# Mutating a nanobody against a RelE/ParE family toxin

The target is a RelE/ParE family toxin from a type II toxin-antitoxin system of Maricaulis.

Target sequence: MSRPLVQQKAADADLLAAVDYYVLEAGEPVALRFVEAFGAACNHIAEWPETGSSRFGADLGLPGLRHWRIEGFPYAVFYIAHADQIDIWRVLHLGSDIPAWMIDP

Starting nanobody, numbered sequentially rather than by an antibody scheme: QVQLQESGGGLVQPGGSLRLSCAASGDISGILLVGWYRQSPGKQRELVATILFTGRTIHVYSVKGRFTISRENAKNAWYLQMNSLKPEDTGVYYCHANSNINGRSWGQGTQVTVSS

Co-folded model of the target and the binder:
Amino acid sequence: MSRPLVQQKAADADLLAAVDYYVLEAGEPVALRFVEAFGAACNHIAEWPETGSSRFGADLGLPGLRHWRIEGFPYAVFYIAHADQIDIWRVLHLGSDIPAWMIDP
Amino acid sequence: QVQLQESGGGLVQPGGSLRLSCAASGDISGILLVGWYRQSPGKQRELVATILFTGRTIHVYSVKGRFTISRENAKNAWYLQMNSLKPEDTGVYYCHANSNINGRSWGQGTQVTVSS
Repeated sequence: MSRPLVQQKAADADLLAAVDYYVLEAGEPVALRFVEAFGAACNHIAEWPETGSSRFGADLGLPGLRHWRIEGFPYAVFYIAHADQIDIWRVLHLGSDIPAWMIDP
Repeated sequence: QVQLQESGGGLVQPGGSLRLSCAASGDISGILLVGWYRQSPGKQRELVATILFTGRTIHVYSVKGRFTISRENAKNAWYLQMNSLKPEDTGVYYCHANSNINGRSWGQGTQVTVSS
């Protein structure tokens, strides 16, 4: 049984900013594909939460932090899987300063 | 689960108008987009228009200026206003939702026939 996903306000803002970026830089069809790929990433996380990379967790003092890449785009969904829910923390560009965004959103 | 129910299809003459409705029920909290697709005889289902959770709309070129997708949050409903209908718009129109919680959902479809 999948745990419920809970999307944090910072992740909502990240998603909005990414959608606006793709509308401006690549056009509406690309932005639509991004939103669809984001949804697919969230569905994967809900089914298989242990498959995400834990690369940043220990260094940031955020045990349990994982991320899963949004297929076809240089963004990833950052999340923490708790016993009773999965928290979607951020949606960040993988070329950005991930530690800085996690510590000082 | 998201359940979608379309209505508003029918037979109309070229140049006429129809308004399709899509009512959503169930767990609608994670919906990222709602779109209308159509399937013409002998063809694959194709996107017509979509509205994102941000309110942005996307219309395919062949319907731009003639069709308008919109939403009414108070009723958990989405609409496709179809003006200046052409015989090539004939097909079964499906409401589609993509949710980060529930995945993809489709309605049963509503027939639109544009014929003199």

All structures and changes in binding described here come from computation, not experiment.

Step 1. The starting nanobody, our template, receives L32N and R56Y. Its L32, in CDR1, rests against target V35 and F38, while R56, in CDR2, forms a salt bridge with target D20 and touches V23. The variant is predicted to bind more weakly and is set aside. Its placement is uncertain, but making a hydrophobic contact polar and removing a charge pair could both be costly.

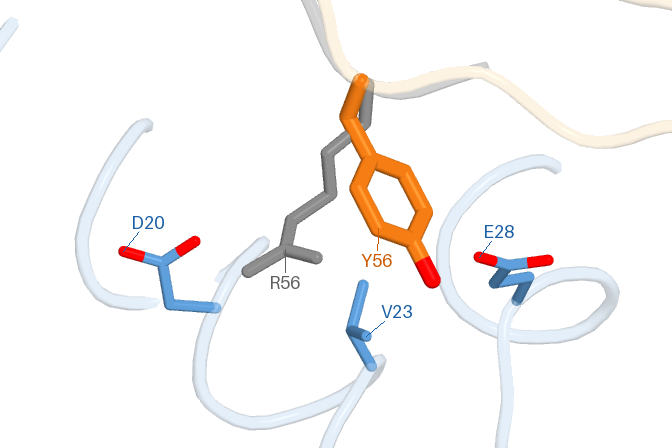
R56Y overlaid on the template's pose, with the old side chain gray, the new one orange and target D20, V23 and E28 blue. In every panel, a dashed line is a polar contact in that particular model; the text goes by what most predictions agree on, which may be fewer bonds.

Step 2. L32V shortens the binder leucine that meets target V35 and F38, and T50Q lengthens a CDR2 residue lying against target L32. The pair underperforms in silico, so the template stays. No reliable complex emerges. Valine may fall short of its partners, and glutamine's amide may suit a leucine neighbor poorly.

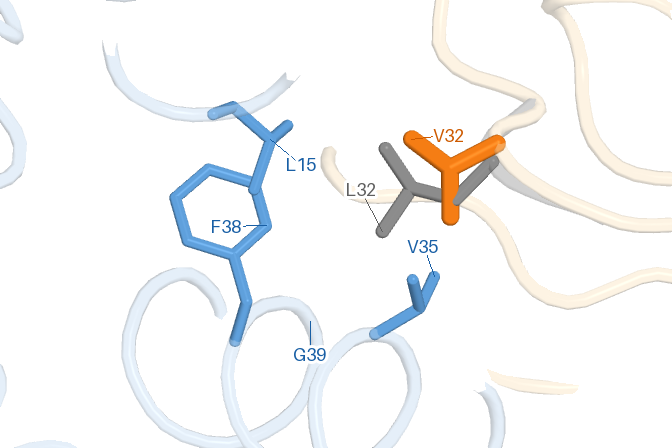
L32V superimposed on the template's pose, beside target L15, V35, F38 and G39.

Step 3. L33G, I58T and N98F alter one residue in each CDR. Binder L33 grazes target L32, V35 and E36, I58 leans on target E28, and N98 just reaches target E36. The calculation disfavors the set, which is dropped. Without a dependable structure the cause is open, though glycine could loosen CDR1 and threonine offers less nonpolar surface than isoleucine.

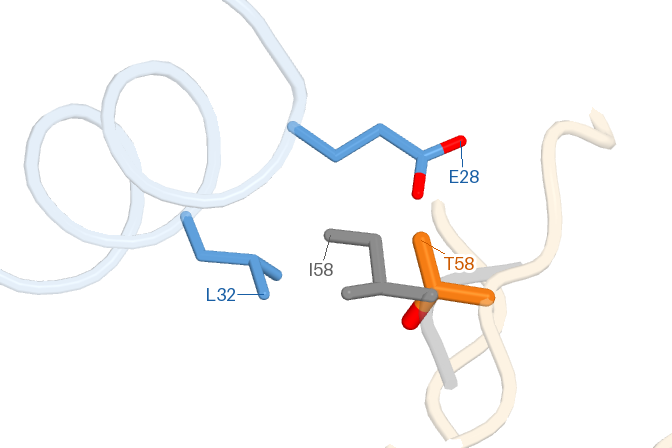
I58T with target E28 and L32.

Step 4. R56S and I58Y both fall in CDR2, where R56 contacts target D20 and V23 and I58 contacts target E28. Predicted binding weakens, and neither mutation is kept. The model cannot settle on a pose. Serine cannot replace the salt bridge, and tyrosine may be too bulky for the isoleucine's place.

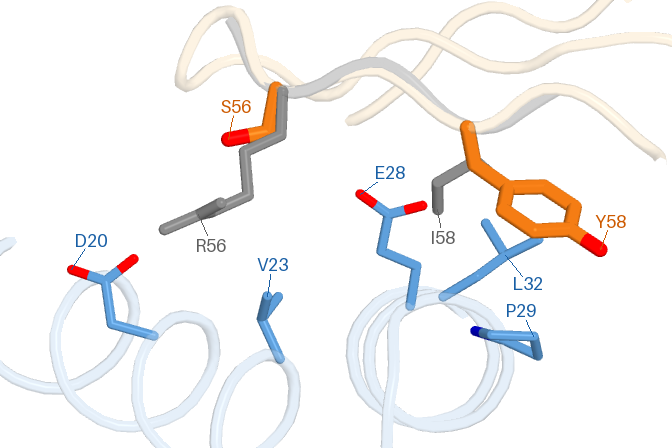
I58Y and R56S laid onto the template's pose, near target D20, V23, E28, P29 and L32.

Step 5. L32P and R56K are joined by N100Y in CDR3. Binder L32 touches target V35 and F38, R56 pairs with target D20, and N100 hydrogen-bonds to target Q7 and touches C42. This combination underperforms the template in silico and is discarded. Its contacts cannot be trusted. Lysine preserves the charge but changes the bonding geometry, proline may distort CDR1, and tyrosine may crowd its site.

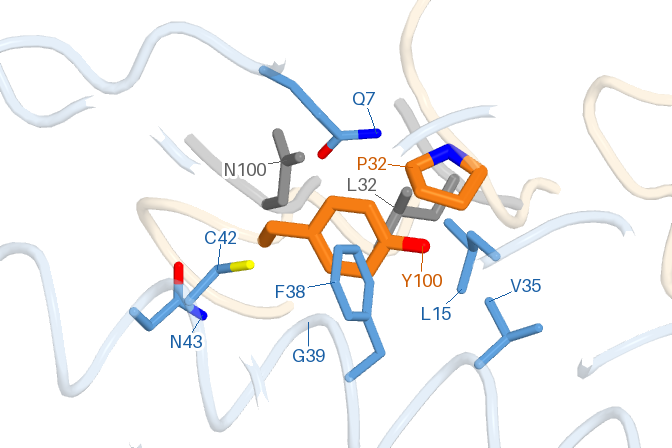
N100Y and L32P overlaid on the template's pose, with target residues including Q7, V35, F38 and C42.

Step 6. L33A trims the CDR1 leucine that grazes target L32, V35 and E36, and I101R replaces a CDR3 residue in faint contact with target N43. The variant is predicted to bind more tightly and becomes the template. A33 only brushes target V35, R101 brushes target P4 and L5, and framework L47 now meets target L32. A smaller residue at 33 may let the target helix settle closer without glycine's flexibility, although the two mutations cannot be judged separately.

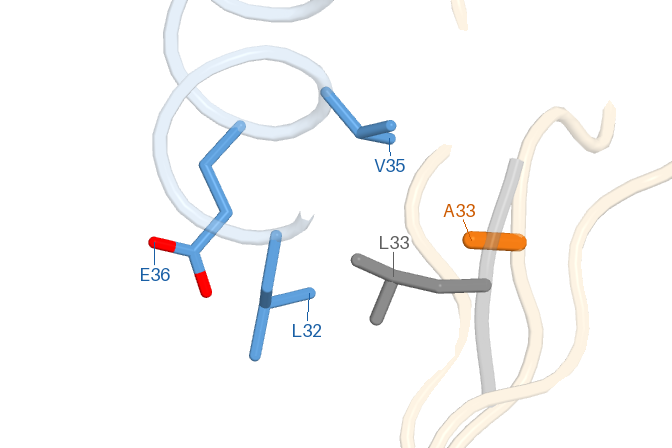
L33A facing target L32, V35 and E36.

Step 7. L52T and T57I change CDR2, where L52 sits against target V19 and V35 and T57 hardly reaches target E28. The calculation strongly disfavors them, leaving the template as it is. No trustworthy pose is found. A small polar threonine would plausibly cover the two target valines less well than leucine does.

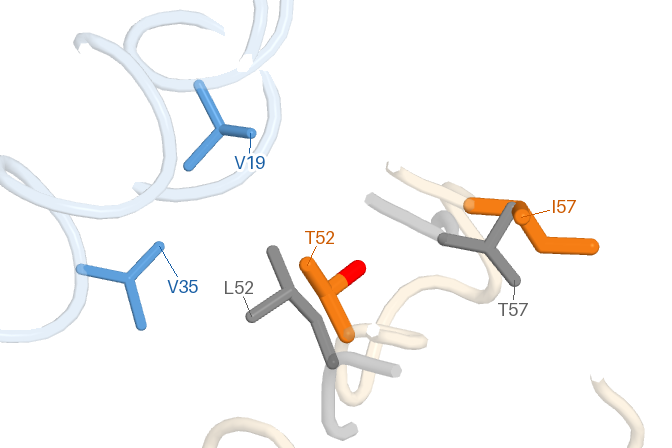
L52T and T57I with target V19 and V35.

Step 8. L52N, F53W and T54N rewrite a stretch of CDR2. Binder L52 contacts target V19 and V35, F53 lies on target D12 and L15, and T54 touches target L16. Much weaker binding is predicted, and all three are left behind. The binding mode is unresolved, but two amides and a larger ring may fit this mostly nonpolar helical surface badly.

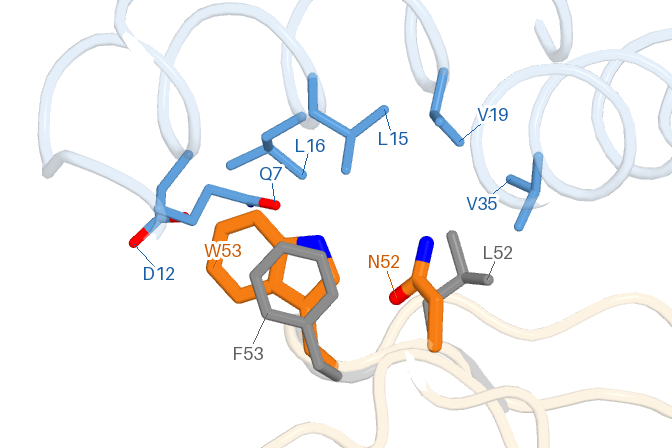
F53W and L52N placed on the template's pose, near target D12, L15, L16, V19 and V35.

Step 9. I31L changes a CDR1 residue with no consistent target contact, and T50F changes the threonine beside target L32. This variant outperforms the template by a wide margin in silico and replaces it. L31 still has no steady partner, while F50 covers target A31 and L32. In the framework, Y37 gains target L32 and L47 gains target E28 and P29, though binder N100 loses target C42. The ring probably helps build a hydrophobic cluster around target L32, but an indirect contribution from I31L cannot be excluded.

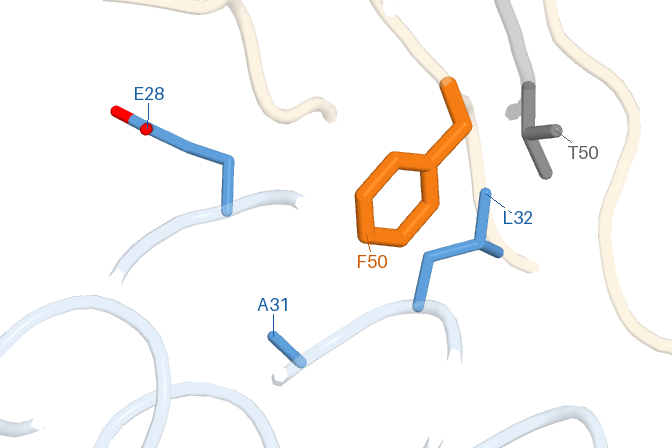
T50F beside target E28, A31 and L32.

Step 10. L52F enlarges the residue on target V19 and V35, and N98I replaces an asparagine resting on target E36. The result is predicted to bind far more weakly and is not retained. F52 keeps both valines, and I98 touches target L32, V35 and E36. Binder N100 and R104 gain contact with target C42 and E36 respectively, but F50 loses target A31 and framework V60 loses target E28. Added bulk may shift the binder away from those residues, although the contacts alone do not explain so large a drop.

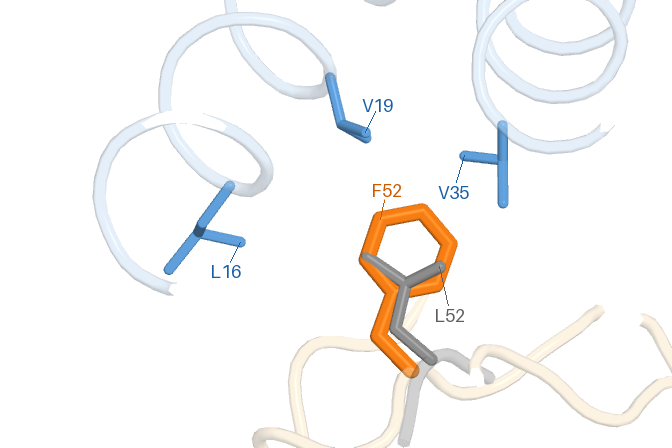
L52F among target L16, V19 and V35.

Step 11. The mutations are L32A, F53Y and R56L. Binder L32 meets target V35 and F38, F53 meets target D12 and L15, and R56 touches target L16 while pairing with D20. In silico the trio underperforms heavily, so the template holds. The variant cannot be placed with confidence. Lost hydrophobic bulk at 32 and the missing salt bridge are plausible causes, and the effect of the added hydroxyl is unknown.

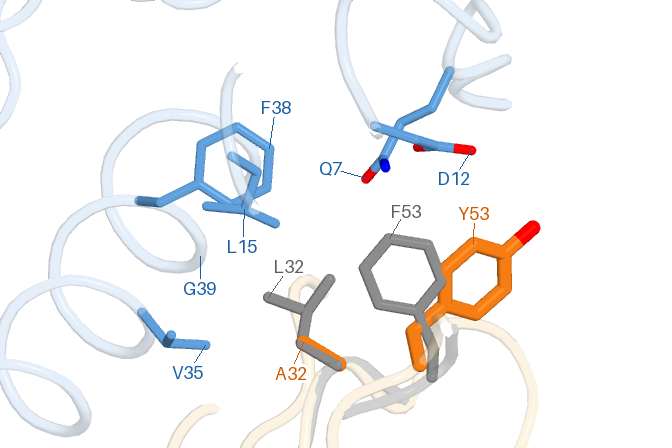
F53Y and L32A overlaid on the template's pose, with target D12, L15, V35 and F38 among the residues drawn.

Step 12. T54V alters the residue on target L16, and N100K alters one that touches target L5 and shares a backbone hydrogen bond with N43. The pair is strongly disfavored by the calculation and dropped. V54 touches target D12 and L16, and K100 keeps the old contacts while adding target C42 and a hydrogen bond to Q7. However, binder F53 loses target D12 and L15, and V60 loses target E28. The new contacts seem not to repay the disturbance to existing ones.

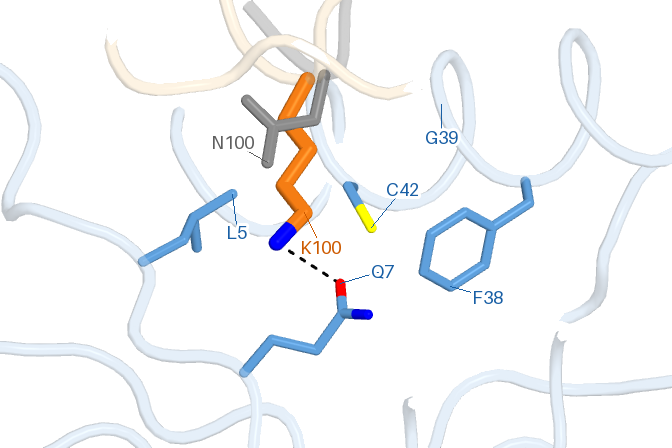
N100K with target L5, Q7, F38, G39 and C42.

Step 13. N98I, S99F and R104D all lie in CDR3. N98 rests on target E36, S99 skims target G39, and R104 forms a salt bridge with target E36. Tighter binding is predicted, making this the new template. I98 contacts target L32 and E36, F99 still only skims G39, and D104 puts a like charge near E36. Binder F50 gains target V19, N100 regains target C42, and N102 makes a backbone hydrogen bond to target N43. Better packing may outweigh the repulsion. Since N98I is tolerated here, L52F becomes the likelier cause of the loss in step 10.

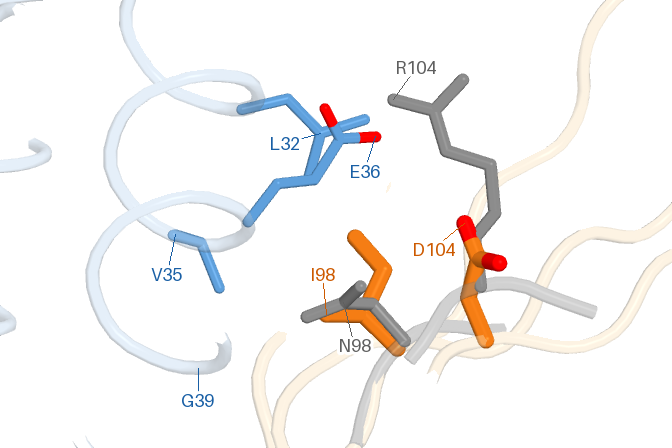
N98I and R104D near target L32, V35, E36 and G39.

Step 14. F50R replaces the ring lying on target V19, A31 and L32, and I98P replaces the isoleucine on target L32 and E36. Predicted binding falls sharply, and the template is unchanged. No credible pose results. Burying a charge among nonpolar residues is usually costly, and proline may strain the base of CDR3.

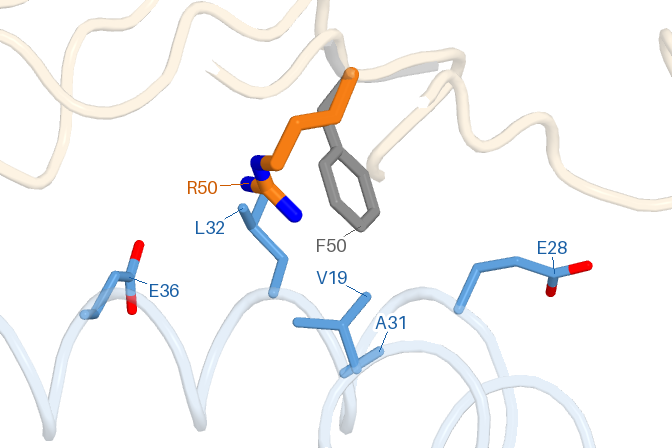
F50R superimposed on the template's pose, with target V19, E28, A31, L32 and E36.

Step 15. F50L and F53I make two aromatic residues aliphatic. F50 covers target V19, A31 and L32, and F53 covers target D12 and L15. The calculation disfavors this variant by a large margin, and it is set aside. Its geometry is uncertain, but the result suggests that at least one site needs the ring's size or shape as well as its hydrophobicity.

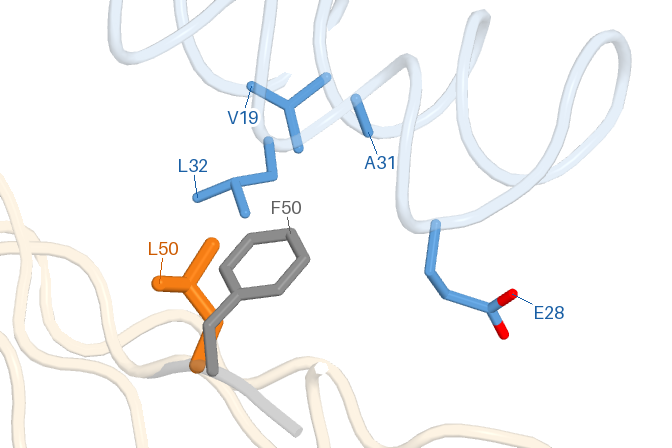
F50L next to target V19, E28, A31 and L32.

Step 16. A33L restores the original leucine, alongside F50G and I58T. A33 lightly touches target L32 and V35, F50 contacts target V19, A31 and L32, and I58 contacts target V23 and E28. The set greatly underperforms in silico and is discarded. The model gives no firm placement. Removing the ring would presumably leave a cavity, and both other mutations could add to the cost.

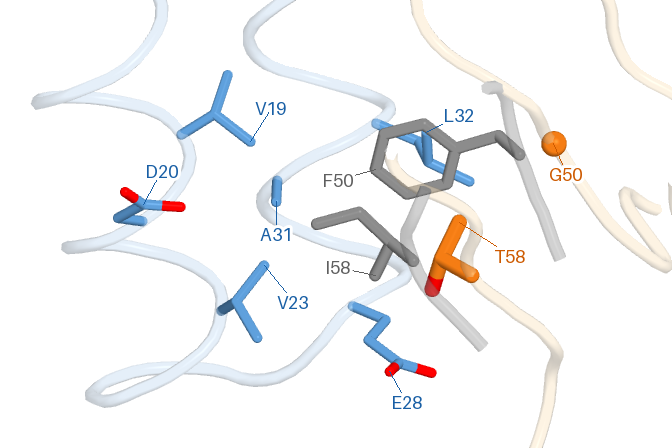
I58T and F50G with target V19, D20, V23, E28, A31 and L32.

Step 17. L52Y, I58L and R101K come together. L52 touches target V19, I58 touches target V23 and E28, and R101 by now hydrogen-bonds to target S2 and the backbone of R3. The variant is expected to bind much more weakly, so none is adopted. Its interface cannot be modelled reliably. Tyrosine may overfill position 52, as phenylalanine appears to, and lysine may not reproduce arginine's hydrogen bonds.

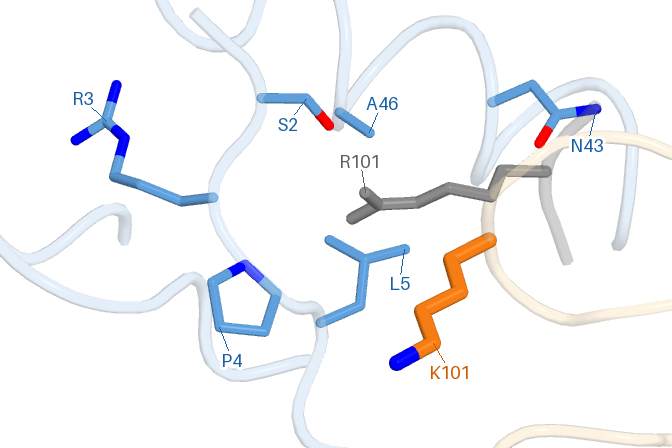
R101K beside target S2, R3, P4, L5, N43 and A46.

Step 18. I98G and F99P change neighbors in CDR3, where I98 lies against target L32 and E36 and F99 grazes target G39. They are heavily disfavored by the calculation, and the template stands. There is no dependable pose to inspect. Glycine gives up side-chain packing, and a glycine-proline pair could reshape the loop.

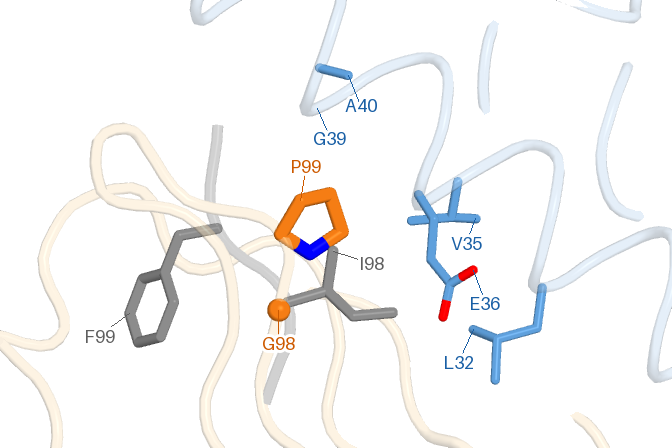
F99P and I98G laid onto the template's pose, near target L32, V35, E36, G39 and A40.

The best design overall is the template from step 13, which is predicted to bind far more tightly than the start and has a confidently modelled interface. It carries I31L, L33A, T50F, N98I, S99F, I101R and R104D.

Final sequence: QVQLQESGGGLVQPGGSLRLSCAASGDISGLLAVGWYRQSPGKQRELVAFILFTGRTIHVYSVKGRFTISRENAKNAWYLQMNSLKPEDTGVYYCHAIFNRNGDSWGQGTQVTVSS

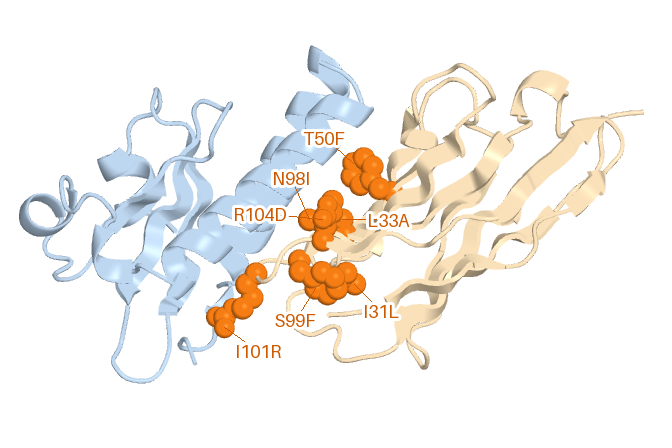
The whole final complex, with the target pale blue, the binder pale orange and the side chains that differ from the start as orange spheres.

The predictions favor a binder that covers this target's helical face with closely fitting hydrophobic side chains. Target L32 is central, surrounded by binder Y37, L47, F50 and I98. The favored designs have an aromatic ring at binder position 50 and a small alanine at 33. They keep leucine at 32 for target V35 and F38, leucine at 52 for target V19, phenylalanine at 53 for target D12 and L15, threonine at 54 for target L16, and isoleucine at 58 for target V23 and E28. Polar contacts complete the interface: binder R56 pairs with target D20, R101 bonds to the target's N-terminal loop, and N100 and N102 make backbone hydrogen bonds with target N43.

The calculation disfavors variants that shrink binder position 32, put polar or aromatic residues at 52, replace the phenylalanines at 50 or 53, give up R56, or bring glycine or proline into the contact loops. Extra contacts do not improve predicted binding in the variants that also lose packing by those phenylalanines. Because every step combines mutations, each preference at a single position remains an inference.